# Reshaping a minibinder against a Wolbachia acetyltransferase

A helical histidine, flanked in sequence by tryptophans, stands out at this site on an acetyltransferase from an unclassified Wolbachia. The sequence used may be just one domain of the protein. All structures and outcomes here came from evaluating computer models, and none was measured.

Target: MNKNITFKALKEEHFLLLLKWLETPHVKLWWDADINWTPELIEKKYSNYVKGFKRLKLETQIIEKPMHAFIINCDGVDIGYIQYYNKHDFPPVLL

Starting 65-residue minibinder: QKPKAAAFRARERVGGKEFEVQGFWPYESDEELEEIFEGIDVEEIIDAFDEFIKEKARKKKKKKQ

Structure prediction before any mutation:
């Protein structure tokens, strides 16, 4: 049986859902495990993702790099989160 | 046994550039996980996203002409 998979652009309306998801134990082990999320922290980080970028703080400046974030929808149900970015824009130390 | 990965990371090459693809699907019970993946697996989701990314890249190039 094939399911219909679509990808919805991340929007502010998804932030409470994302908060719940990021504090789910199986997700938290892999996804920013050192952060205790609050609605304010979700907005601070992910509002830029809604706009299509991630802000990187370097020693002398702040720069913005493209970030592409989506909600995974399967048969009309939001089941997860997925993102992509140019690997060379984000060296491991800045992620 | 153990649940399928709650999080994943994959590499995709589009237009000569390397992209990191990352995601997760939350679940609180084995029942919820089985319901999500009834008739579909993780690789099918990743493949669908890979096609989604490639299609976006084609549209972007076409508009720049």
């Amino acid at each position: 049986m094939n399911k219909n998979i679509t990808f919805k652009a991340l929007k502010e309306e998804h932030f409470l859902l994302l908060l719940k998801w990021l504090e789910t134990p199986h997700v938290k082990l892999w996804w920013d495990a050192d952060i205790n999320w609050t609605p304010e922290l979700i907005e601070k980080k992910y509002s830029n993702y809604v706009k299509g970028f991630k802000r990187l703080k370097l020693e002398t400046q702040i720069i913005e790099k493209p970030m592409h974030a989506f909600i995974i929808n399967c048969d009309g149900v939001d089941i997860g989160y997925i993102q992509y970015y140019n690997k060379h824009d984000f060296p491991p130390v800045l992620l | 046994q153990k649940p399928k990965a709650a999080a994943f990371r994959a590499r995709e090459r589009v237009g000569g550039k390397e992209f990191e693809v990352q995601g997760f699907w939350p679940y609180e019970s084995d029942e919820e996980l089985e319901e999500i993946f009834e008739g579909i697996d993780v690789e099918e989701i990743i493949d669908a996203f890979d096609e989604f990314i490639k299609e976006k890249a084609r549209k972007k190039k076409k508009k720049k002409q």

The binder's second strand paired with target Y81, Q83, Y85 and K87. The following loop ran past the histidine, H26, and the binder's two helices lay against the target's sheet. Each variant carried one binder mutation and was compared with the running best, initially the starting design.

## F to L at position 52

F52, in the second helix, rested on target F7 and F70. For predicted binding, leucine was neutral. It reached both rings, suggesting that this contact did not require an aromatic residue.

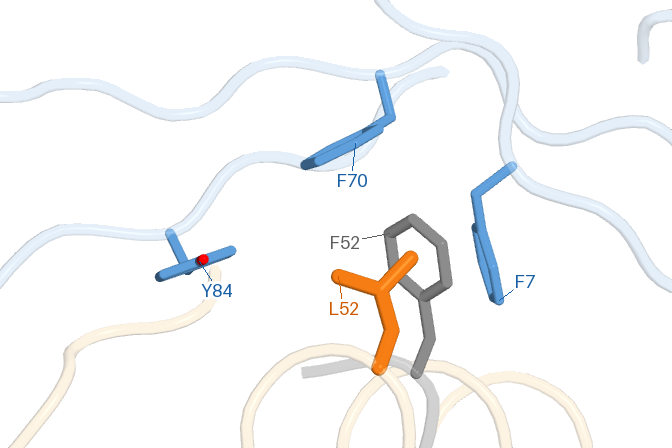
F to L at position 52 near target F7, F70 and Y84, with the old side chain gray, the new one orange and target residues blue. These views use one predicted model apiece and draw its polar contacts as dashes; the text follows the consensus of the predictions, so the two can differ.

## I to Q at position 45

In the same helix, I45 packed against target I72. The glutamine variant's predicted affinity decreased. Q45 only grazed target I5, F7, I72 and I79, and its polar amide was probably a poor fit for such greasy surroundings.

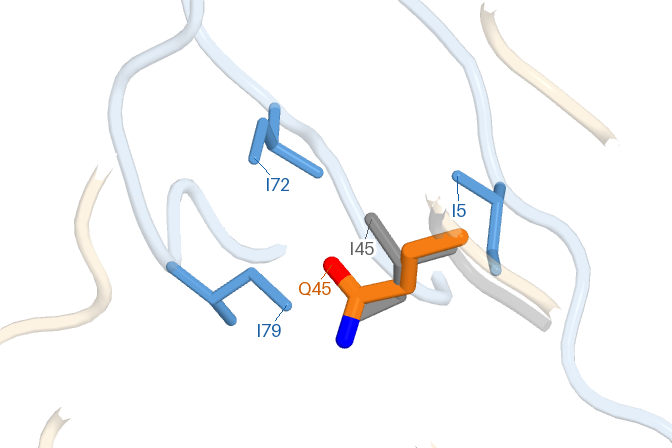
I to Q at position 45, with target I5, I72 and I79.

## K to R at position 17

K17, on the second strand, brushed target N86. Relative to the running best, arginine was expected to bind about the same. It kept the charge and was just as peripheral.

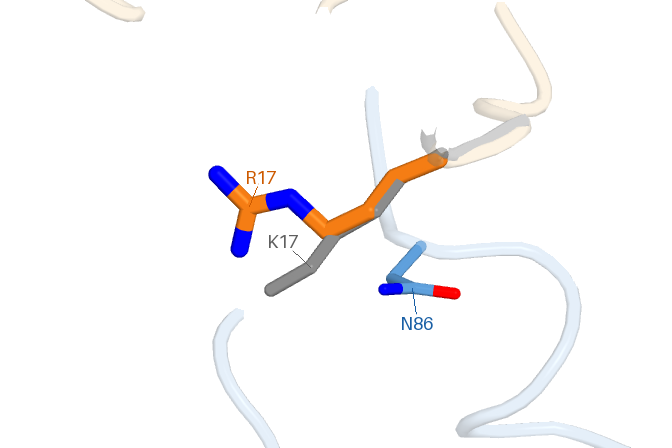
K to R at position 17, beside target N86.

## E to L at position 20

E20 paired with the backbone of target Y85 and leaned on that residue. In the prediction, leucine was neutral for binding. It preserved both interactions and also touched target K87, so the acid appeared dispensable.

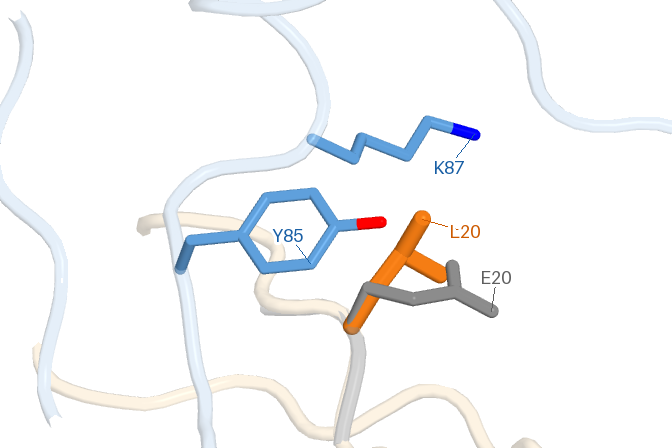
E to L at position 20, with target Y85 and K87.

## A to Q at position 48

A48, in the second helix, sat against target I5 and F7. Computed affinity was maintained with glutamine. It met the same residues, apparently finding room but nothing extra to gain.

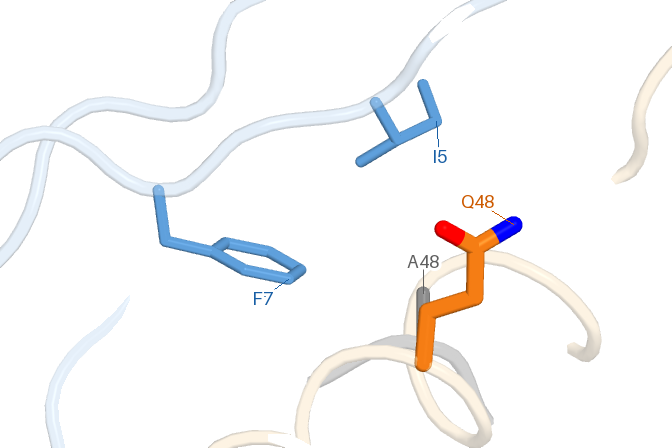
A to Q at position 48, against target I5 and F7.

## G to E at position 39

G39, in the first helix, made only glancing contact with target M1. The glutamate variant was predicted to bind better and became the running best. E39 packed against target K3 in a salt bridge, a plausible source of the gain. Elsewhere, binder A5, A6 and E28 gained contacts with target W30, V27 and H26, respectively.

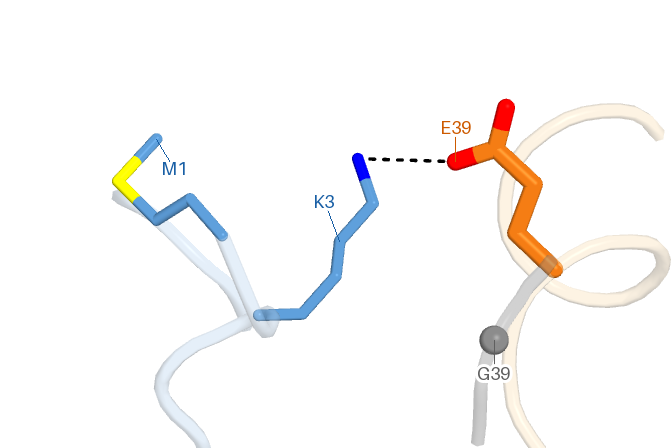
G to E at position 39, with target M1 and K3.

## P to E at position 26

The binder's loop residue P26 lay against target W21. Glutamate was detrimental to modelled binding. It kept that contact and hydrogen-bonded to target H26 and the I79 backbone, but binder A5 and A6 lost their hold on target H26, V27 and W30. Proline's rigidity may have helped position this region.

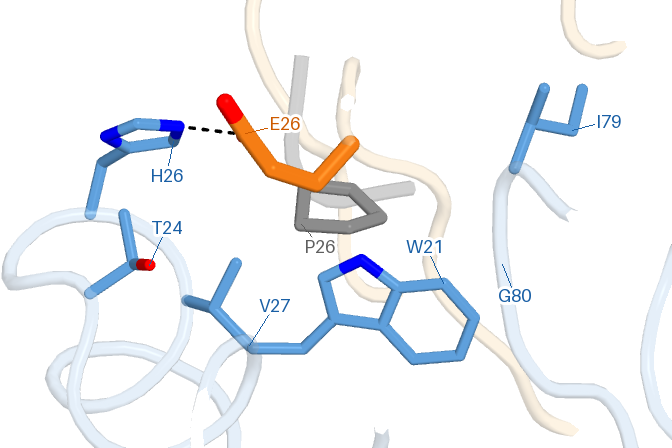
P to E at position 26, among target W21, T24, H26, V27, I79 and G80.

## Q to L at position 22

On the second strand, Q22 packed against target W31 and Y85, paired with the Q83 backbone, and made further hydrogen bonds to Q83 and Y85. Predicted affinity held steady with leucine. The pairing and packing survived, and a new contact with target L95 perhaps offset the lost side-chain bonds.

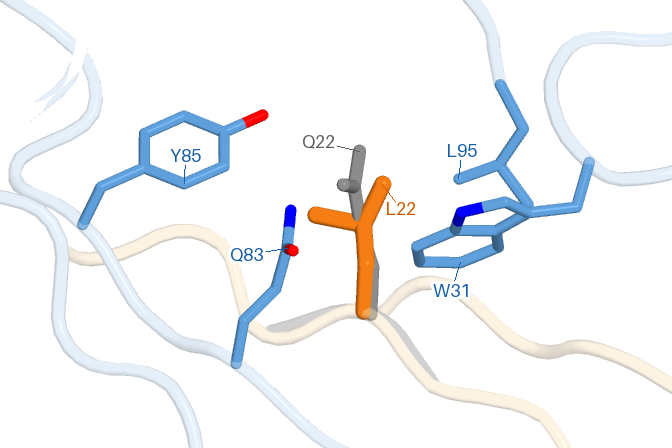
Q to L at position 22, with target W31, Q83, Y85 and L95.

## I to Y at position 40

I40, between the helices, touched target K3. Compared with the running best, tyrosine was expected to bind worse. It added contacts with target I5 and C74 and a hydrogen bond to D75, but binder E28 and S29 let go of target H26 and T24. Accommodating the ring may have displaced that loop.

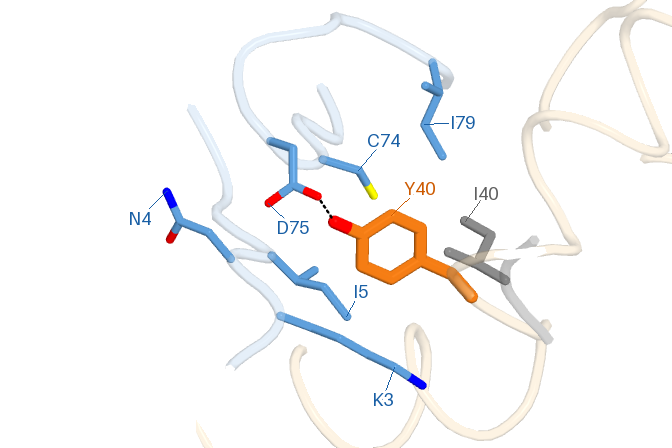
I to Y at position 40, among target K3, N4, I5, C74, D75 and I79.

## K to R at position 56

K56, in the second helix, lay on target F70. As far as predicted binding went, arginine was neutral. It added hydrogen bonds to target H68 and Y84, but binder E39 lost its salt bridge to K3, possibly cancelling the benefit.

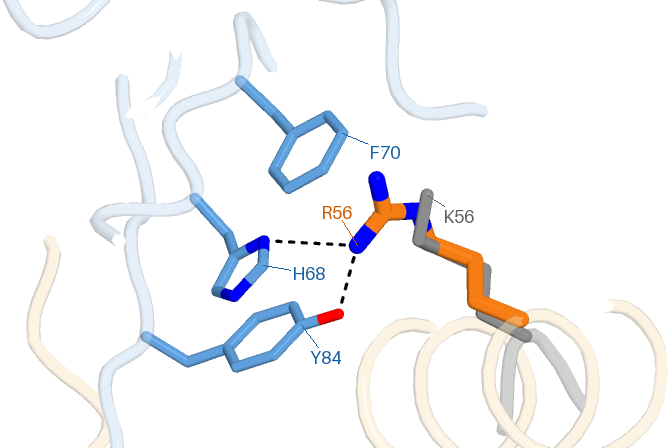
K to R at position 56, with target H68, F70 and Y84.

## E to W at position 39

E39 packed against target K3 and paired with its charge. With tryptophan, computed affinity fell. W39 touched target C74 and made a backbone hydrogen bond to K3, but the salt bridge vanished, along with the more distant contacts gained with glutamate. Charge seemed more useful here than bulk.

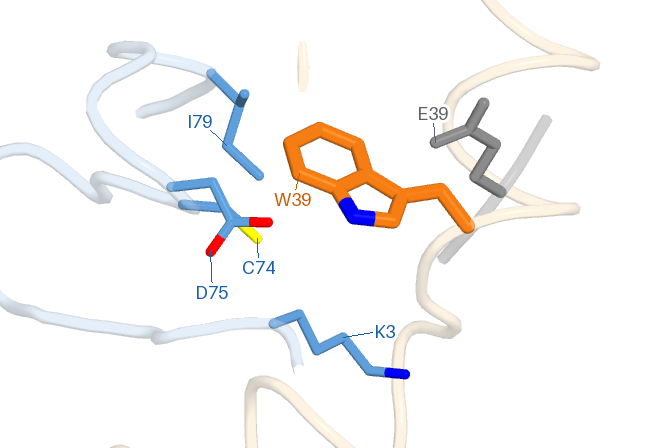
E to W at position 39, with target K3, C74, D75 and I79.

## F to M at position 37

F37, in the first helix, rested on target I79. Methionine was predicted to bind about as well as the running best. It scarcely reached I79, but binder L33 also covered that residue, which may have made the ring expendable.

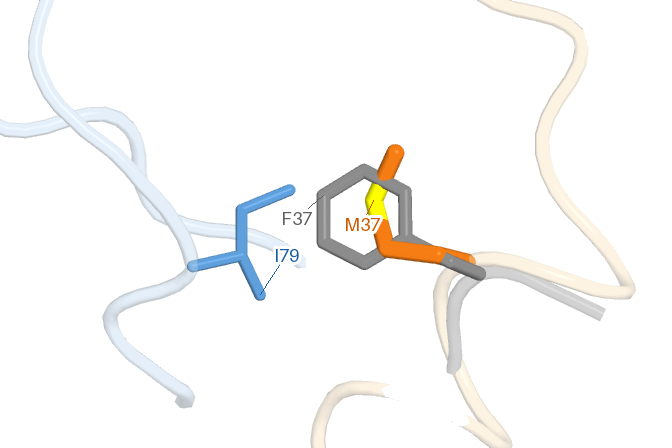
F to M at position 37, beside target I79.

## F to V at position 52

Position 52 still held phenylalanine, against target F7 and F70. Valine was strongly beneficial to predicted binding, and this variant, retaining E39, became the running best. V52 touched both rings, while binder I45 gained target I5 and binder P26 gained I79 and G80. Since leucine had been neutral, albeit before E39 was present, the still smaller valine may have let the binder settle more closely.

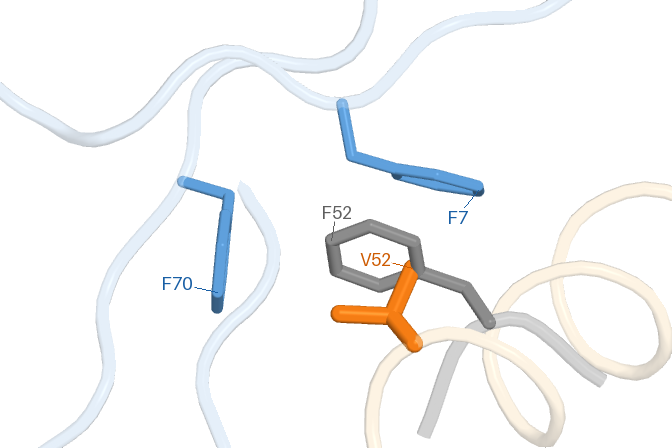
F to V at position 52, against target F7 and F70.

## E to V at position 20

E20 now packed on target Y85 and K87, still pairing with the Y85 backbone. The valine variant's predicted affinity dropped sharply. Its own contacts persisted, but binder Q22 lost its packing and hydrogen bond with Y85, and binder A5 left target W30. Leucine had been tolerated earlier, so branching next to the backbone was a likelier culprit than the missing charge.

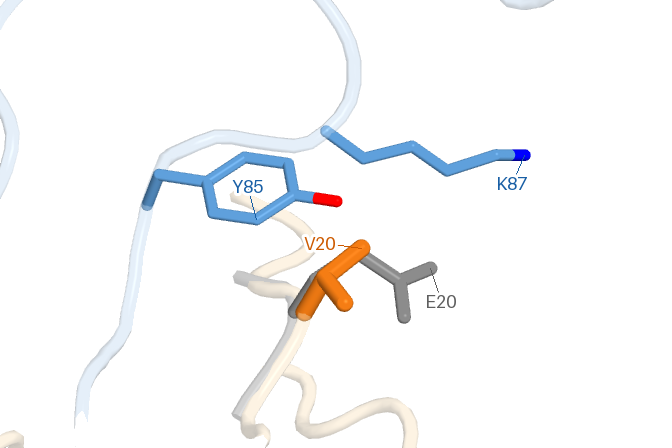
E to V at position 20, with target Y85 and K87.

## Y to R at position 27

The loop residue Y27 packed against target H26 and made a backbone hydrogen bond to it. Relative to the running best, arginine was expected to bind far worse. It hardly met H26, and despite gains elsewhere, binder E28 lost its bond to H26 and binder P26 left target I79 and G80. The aromatic ring had probably steadied the loop against the histidine.

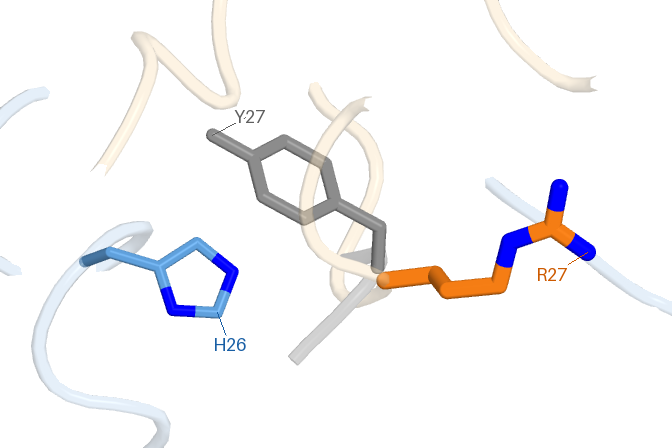
Y to R at position 27, beside target H26.

## W to H at position 25

In that loop, W25 touched target I72 and made a backbone hydrogen bond to target H26. Histidine was severely detrimental to modelled binding. The bond remained, but the I72 contact went, as did binder Y27's packing on H26. The smaller, more polar ring likely anchored the loop less well.

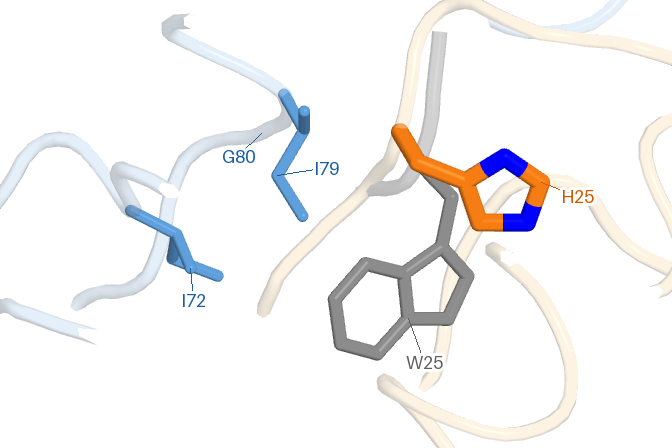
W to H at position 25, with target I72, I79 and G80.

## L to Y at position 33

L33, in the first helix, packed against target I79. Computed affinity decreased steeply with tyrosine. Y33 kept that contact and hydrogen-bonded to the backbone of target D78, but binder P26 lost target I79 and G80, and binder Y27 lost its bond to H26. The larger ring may have crowded the loop.

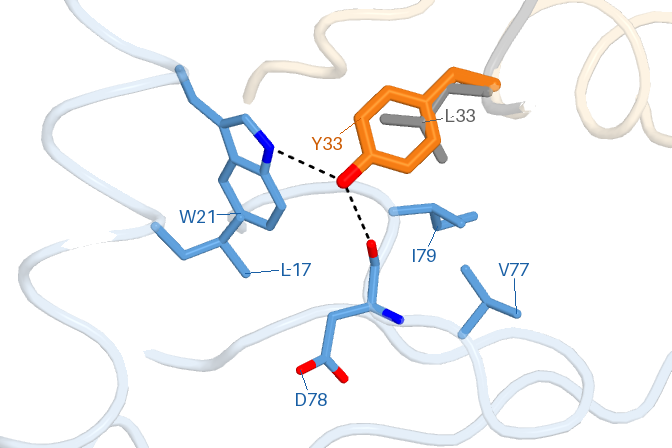
L to Y at position 33, among target L17, W21, V77, D78 and I79.

## What this target wants

The best design combined G to E at position 39 with F to V at position 52. It was predicted to bind far better than the start, with a confidently modelled interface.

Final design: QKPKAAAFRARERVGGKEFEVQGFWPYESDEELEEIFEEIDVEEIIDAFDEVIKEKARKKKKKKQ

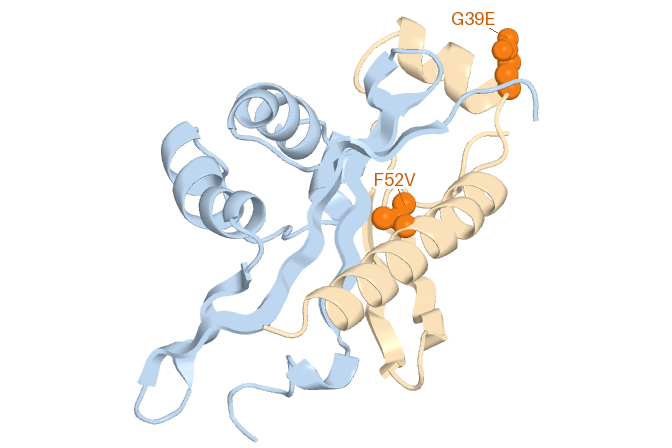
The final complex, with the target pale blue, the binder pale orange and side chains that differ from the start as orange spheres.

The predictions favor a binder strand paired along target Y81 to K87, with binder F19 and F24 supplying aromatic packing, though neither was varied. In the following loop, they favor a large aromatic at position 25, proline at 26 and tyrosine at 27, holding the binder against target I72, W21 and H26.

On the helices, they favor aliphatic residues at positions 33, 40 and 45, an acid at 39 facing target K3, and a small hydrophobic residue at 52 against target F7 and F70. Positions 17, 22, 37, 48 and 56 tolerated the substitutions tried.

They disfavor valine at position 20, glutamine at 45, and bulky rings at 33, 39 or 40. New hydrogen bonds did not make up for loosened packing around target H26 in these models.